# Reading an antibody interface on a Gfo/Idh/MocA family protein

A helical glutamate, met by both antibody chains at once, stood out in this acidic site on a Gfo/Idh/MocA family protein from Tetragenococcus koreensis. The binder was an antibody Fv. Every structure and effect described here was computed, and none was measured.

Target sequence: MRNYQWGIIGTGDIAHQFVSQFKNNQSSISGVAARNFEKTKAFAQEYSIPSAYETVEELLDNPEIDMVYVAVPNNIHHYYITKSLQKGKHVLCGMCQIF

Starting Fv: VH: EVQLQESGPSLVKPSQTLSLTCSVTGDSITSDYSSWIRKFPGNKLEYMGYIDDDGDTYYHPSLKSRISITRDTSKNQYYLQLNSVTTEDTATYYCARNSLKYWGQGTSVTVSS VL: DIVLTQSPATLSVTPGDSVSLSCRASQSVLRNLHWYQQKSHESPRLLIKYTDRLASGIPSRFSGSGSGTDFTLSINSVETEDFGMYFCQQSFSNPKTFGGGTKLEIK

HC and LC mark the binder's heavy and light chains, numbered sequentially along each, and unprefixed residues belong to the target. That glutamate was E58, which shared its helix with E57 and D61 and followed a loop running from P50 to T55. Each variant was compared with the reference, the best design up to that point.

## Variant 1

HC Y33→V replaced a CDR-H1 ring resting on T55. LC F92→L replaced a CDR-L3 ring that lay against K41 and Q45 while its backbone hydrogen-bonded to K41. The predicted outcome was a large loss of binding. No reliable pose emerged, perhaps because the smaller side chains covered too little surface.

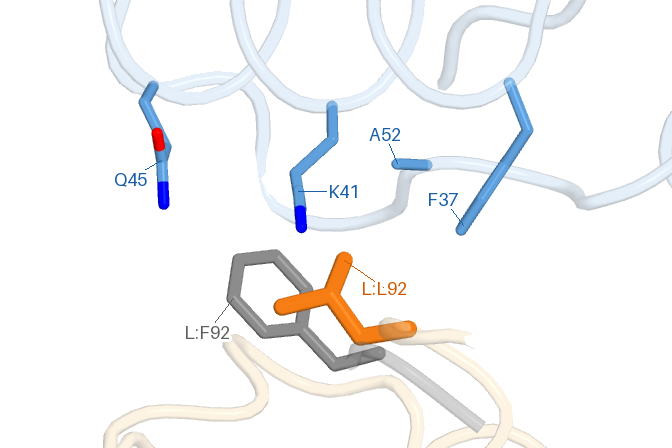
LC F92→L near F37, K41 and Q45, with the old side chain gray, the new one orange and target residues blue. The close-ups each come from a single predicted structure, whose polar contacts are dashed; the text follows the consensus of the predictions, so the two can differ.

## Variant 2

LC R31→K altered a CDR-L1 residue that touched P50 and bonded to it backbone to backbone, and LC S91→H altered a CDR-L3 residue against E54. Together they greatly weakened predicted binding. The model could not place the antibody confidently. Histidine may have crowded a space suited to serine.

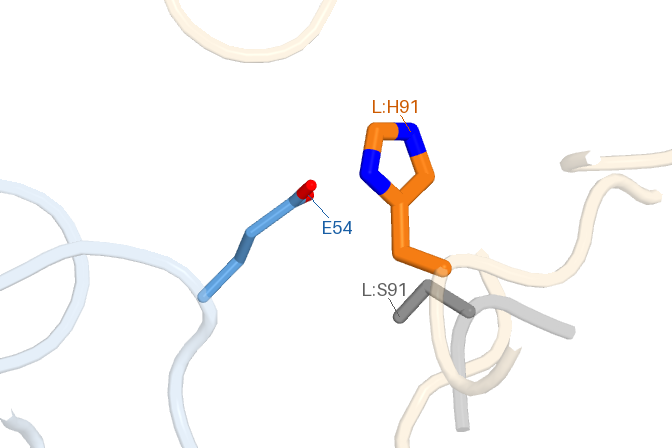
LC S91→H beside E54.

## Variant 3

HC Y33→H changed the ring on T55. LC R53→I, in CDR-L2, removed an arginine that touched N62 and hydrogen-bonded to the E58 backbone. This variant was predicted to outbind the reference, and both replacements were carried forward.

HC H33 only grazed E54, while LC I53 stayed against N62. LC F92 lost Q45, and HC D32 came near the like-charged E57. These contacts did not explain the gain.

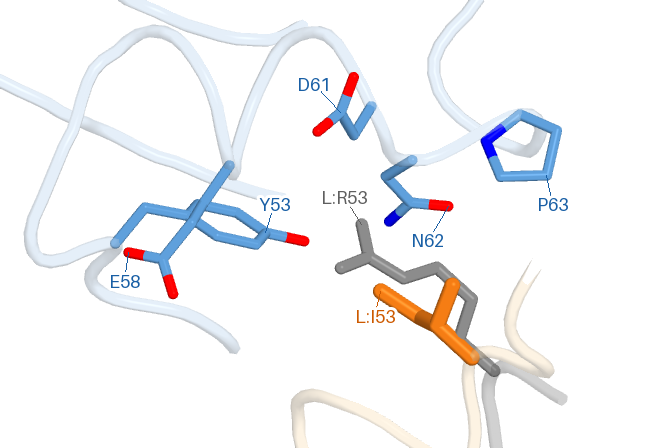
LC R53→I among E58, D61 and N62.

## Variant 4

HC K101→Y removed a CDR-H3 salt bridge to D61, and LC N32→T changed a CDR-L1 amide hydrogen-bonded to the A52 backbone. The pair was expected to weaken the complex severely. HC Y101 found no stable partner, and LC T32 merely brushed F37 and A52. A new hydrogen bond from LC S91 to E54 apparently could not compensate.

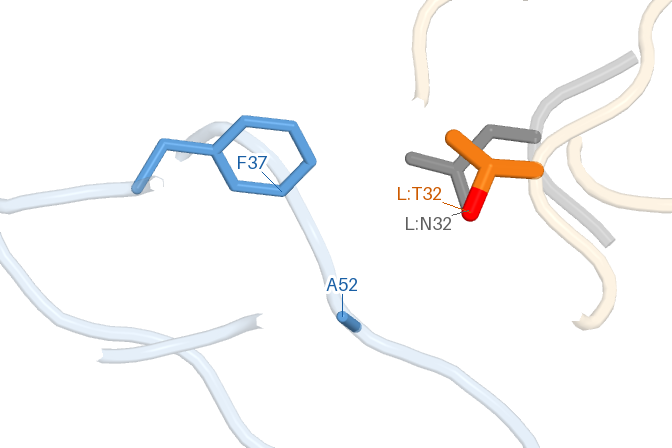
LC N32→T near F37 and A52.

## Variant 5

HC H33→Y restored tyrosine where histidine had grazed E54, and LC K96→N removed a CDR-L3 salt bridge to that glutamate. In the prediction, this variant bound far less tightly and had no dependable pose. The starting design had accommodated the tyrosine, so the missing positive charge was the likelier cause.

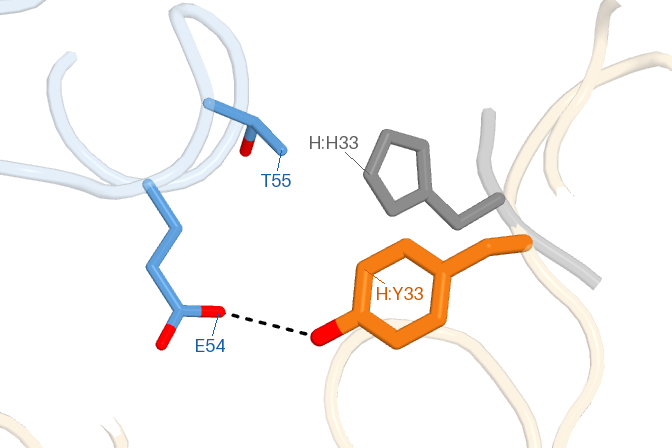
HC H33→Y beside E54 and T55.

## Variant 6

HC D53→L changed a CDR-H2 residue in faint contact with R35, and LC F92→T removed the ring against K41. The combination seemed to hurt predicted binding. HC L53 still only skimmed R35. LC T92 kept the backbone hydrogen bond to K41 but lost the packing, suggesting that the side chain contributed too.

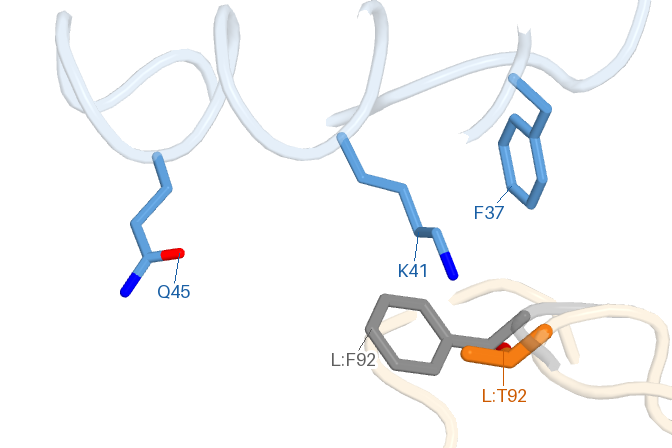
LC F92→T near F37, K41 and Q45.

## Variant 7

LC K49→R changed a framework salt bridge to E58. LC Y50→V removed a CDR-L2 tyrosine that lay against Y53 and E58 and hydrogen-bonded to E58 and the E54 backbone. The computed result was a steep loss.

LC R49 preserved the bridge. LC V50 still touched Y53 and E58 but had no hydroxyl to bond with, which probably accounted for the damage.

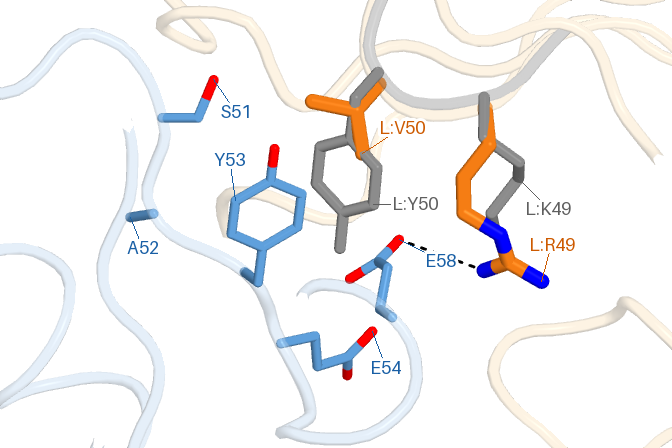
LC Y50→V and LC K49→R around Y53, E54 and E58.

## Variant 8

LC L30→I changed a CDR-L1 residue with no lasting target contact, and LC I53→T changed the side chain against N62. Predicted binding stayed about the same, and the reference stood. LC I30 brushed A52, LC T53 still met N62, and HC K101 neared the like-charged K87. Threonine, branched like isoleucine, may have filled much the same space.

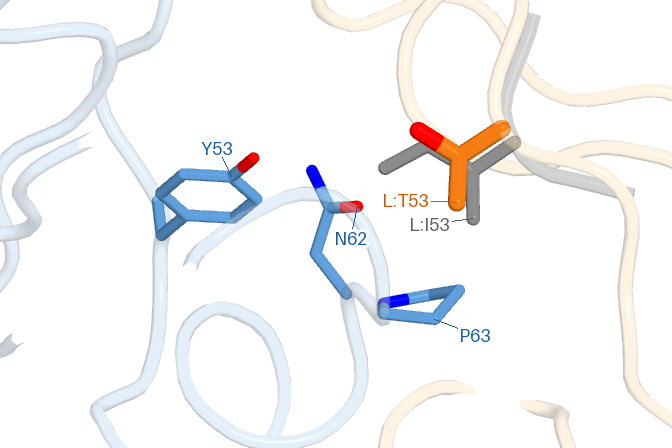
LC I53→T beside Y53, N62 and P63.

## Variant 9

HC D32→G removed a CDR-H1 acid near E57, and LC K49→R again changed the lysine bridging to E58. The model favored this variant, which became the reference.

HC G32 made no steady contact, LC R49 bridged to D61 instead, and HC H33 settled against E54 and T55. Relief of charge repulsion plausibly helped, though the new bridge could also have contributed.

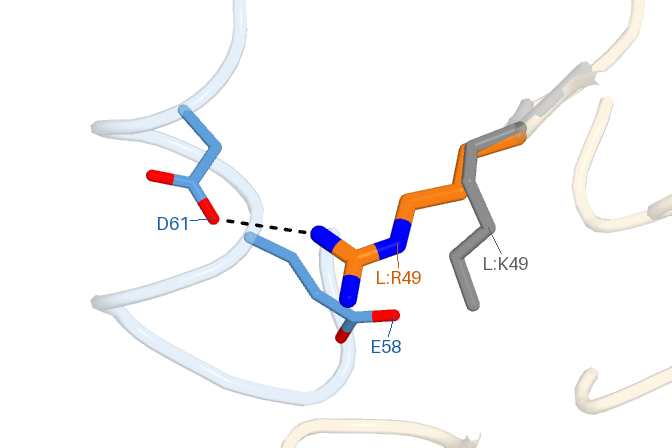
LC K49→R near E58 and D61.

## Variant 10

LC I53→N changed the residue against N62, and LC K96→W removed the salt bridge to E54. The complex was expected to be much weaker, and no convincing pose was found. As in variant 5, losing this lysine accompanied a collapse, suggesting that E54 needed a countercharge, although neither variant isolated it.

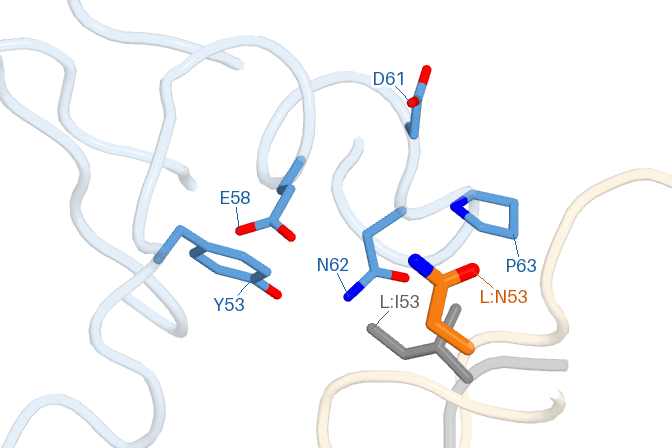
LC I53→N among Y53, D61 and N62.

## Variant 11

HC S31→D changed a CDR-H1 serine hydrogen-bonded to Y79, and LC I53→R returned arginine to the position against N62. Modelled binding was far weaker. HC D31 held no stable contact, LC R53 still touched N62, and LC R49 switched from D61 back to E58. Trading a hydrogen bond for an acid near an acidic surface was probably costly, though the pair also undid part of an earlier gain.

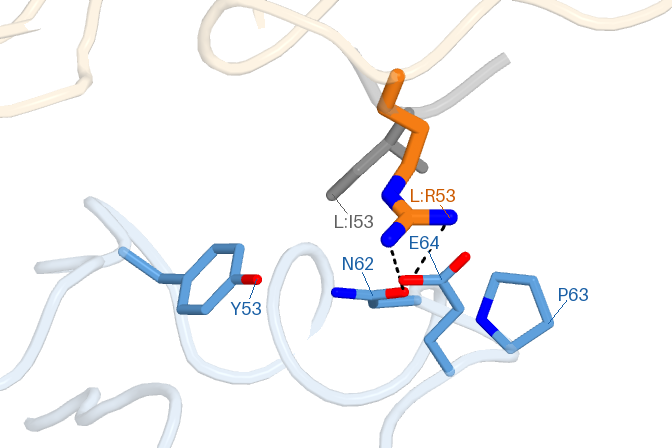
LC I53→R near Y53, N62 and P63.

## Variant 12

LC R31→A shortened a side chain resting on P50, and LC F92→Y added a hydroxyl to the ring against K41. The pair appeared to impair computed binding. LC Y92 kept both its packing and its backbone bond, whereas LC A31 lost P50, making the truncation the more visible suspect.

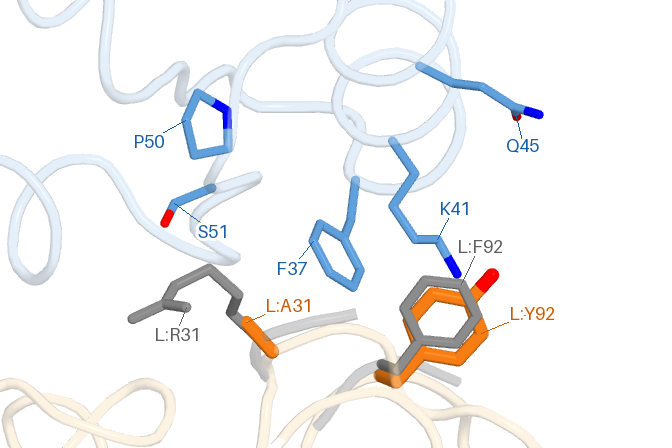
LC F92→Y and LC R31→A near K41, Q45 and P50.

## Variant 13

LC I53→H changed the residue against N62, and LC F92→I changed the ring against K41. The predicted outcome was a loss. Yet LC H53 kept its packing and added hydrogen bonds to Y53 and N62, while LC I92 retained the K41 contacts. The contacts offered no explanation, a reminder that extra hydrogen bonds need not pay for the water they displace.

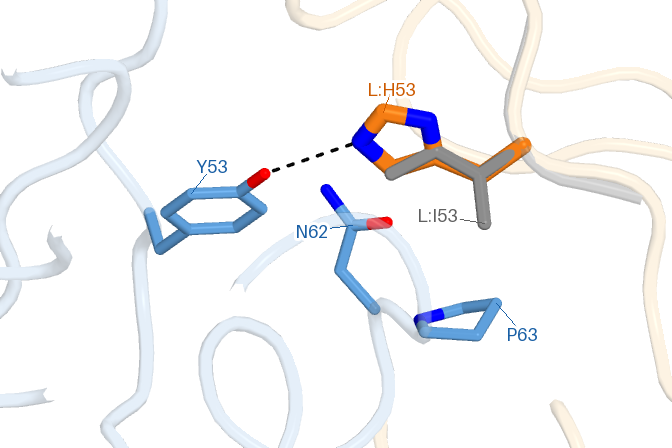
LC I53→H beside Y53 and N62.

## Variant 14

LC S91→P changed a serine lightly touching F37 and E54, and LC F92→S removed the neighboring ring from K41. These replacements sharply weakened predicted binding and left the pose unresolved. Proline may have distorted CDR-L3 just as serine stripped away its packing surface.

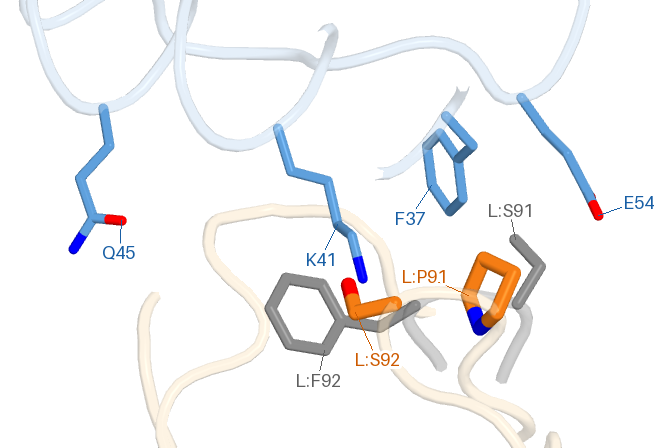
LC F92→S and LC S91→P near F37, K41 and E54.

## Variant 15

HC S99→P replaced a CDR-H3 serine that touched and hydrogen-bonded to E58, and LC F92→W enlarged the ring against K41. This variant outperformed the reference in the prediction and succeeded it.

HC P99 kept only the packing, and LC W92 preserved the K41 contacts. The HC G32 backbone bonded to E57, and HC K101 bridged to D61, though near the like-charged K87. Proline may have stiffened its loop, or tryptophan covered the lysine better; the two were not separated.

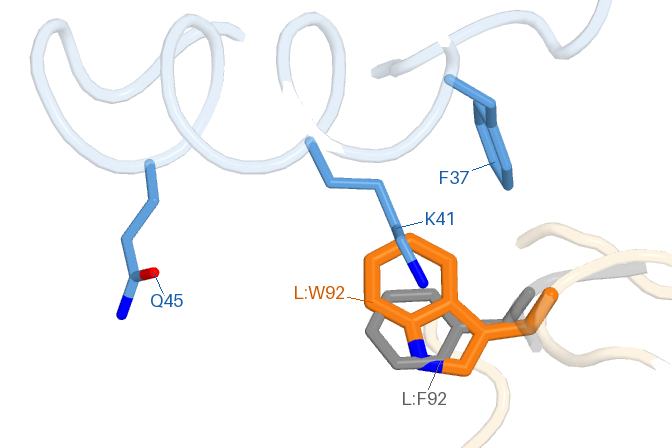
LC F92→W near F37, K41 and Q45.

## Variant 16

HC N98→Q lengthened a CDR-H3 amide hydrogen-bonded to D61, and HC P99→G removed the ring against E58. The pair was expected to weaken the complex. The new residues only grazed E57 and E58, respectively, and HC G32 lost its bond to E57. A looser loop with a mismatched amide could explain this.

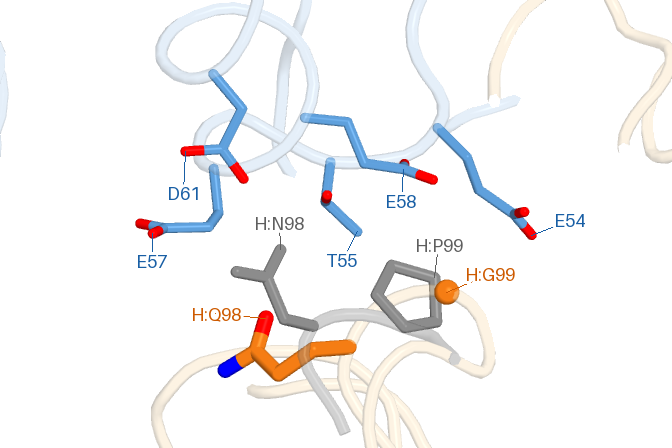
HC N98→Q and HC P99→G near E57, E58 and D61.

## Variant 17

HC D54→E lengthened the CDR-H2 acid paired with R35, and LC R49→K changed the base paired with D61. Predicted binding was less tight. Both salt bridges survived, and HC E54 added packing against R35. HC D53 was no longer close to E57, but hydrogen bonds from HC G32 to E57 and HC N98 to D61 vanished. Conserving charge apparently did not conserve the surrounding geometry.

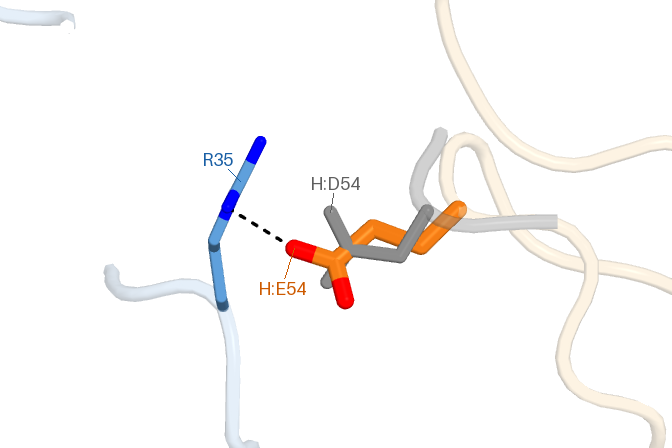
HC D54→E beside R35.

## Variant 18

HC H33→F changed the ring against E54 and T55, and HC D54→K reversed the charge paired with R35. The combination seemed to matter little for predicted binding, so the reference stayed.

HC F33 kept the packing, HC K54 lay against R35 despite their like charges, and LC R49 touched E58. Hydrogen bonds from HC S31, HC G32 and HC Y50 disappeared. The contacts did not explain this tolerance, though the R35 bridge may have been dispensable.

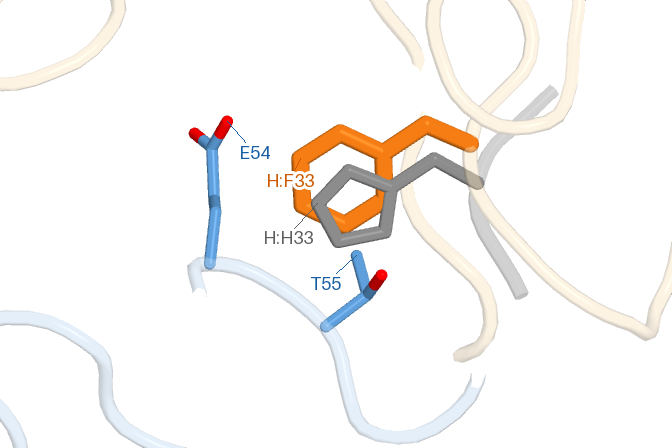
HC H33→F beside E54 and T55.

## What the target wanted

The best design was variant 15, with a confidently modelled interface and far better predicted binding than the start. It carried HC D32→G, HC Y33→H, HC S99→P, LC K49→R, LC R53→I and LC F92→W.

Final Fv: VH: EVQLQESGPSLVKPSQTLSLTCSVTGDSITSGHSSWIRKFPGNKLEYMGYIDDDGDTYYHPSLKSRISITRDTSKNQYYLQLNSVTTEDTATYYCARNPLKYWGQGTSVTVSS VL: DIVLTQSPATLSVTPGDSVSLSCRASQSVLRNLHWYQQKSHESPRLLIRYTDILASGIPSRFSGSGSGTDFTLSINSVETEDFGMYFCQQSWSNPKTFGGGTKLEIK

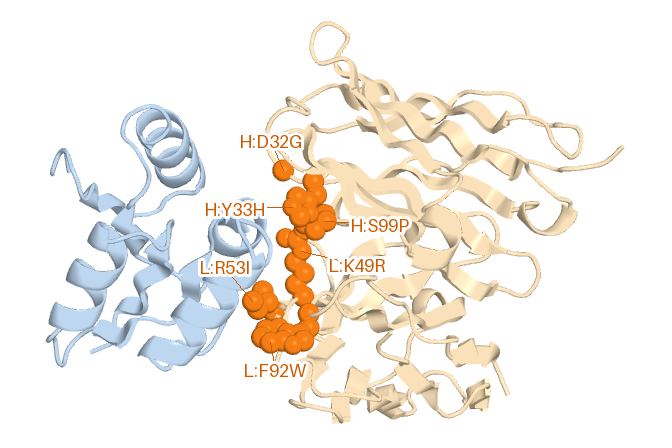
The final complex, with the target pale blue, the binder pale orange and side chains that differ from the start as orange spheres.

Because replacements came in pairs, individual preferences remained inferences. The predictions favored positive charges facing the target's acids, with LC K96 at E54 and both LC R49 and HC K101 at D61. They favored hydrogen bonds from LC Y50 to E58 and the E54 backbone, LC N32 to the A52 backbone, HC N98 to D61 and HC S31 to Y79.

For packing, they favored tryptophan at LC 92 against K41, a ring at HC 33 over E54 and T55, proline at HC 99 against E58, and isoleucine or threonine at LC 53 beside N62. They argued against acids at HC 31 and HC 32, histidine or proline at LC 91, smaller side chains at LC 92, and giving up the LC Y50 hydroxyl or the LC K96 charge.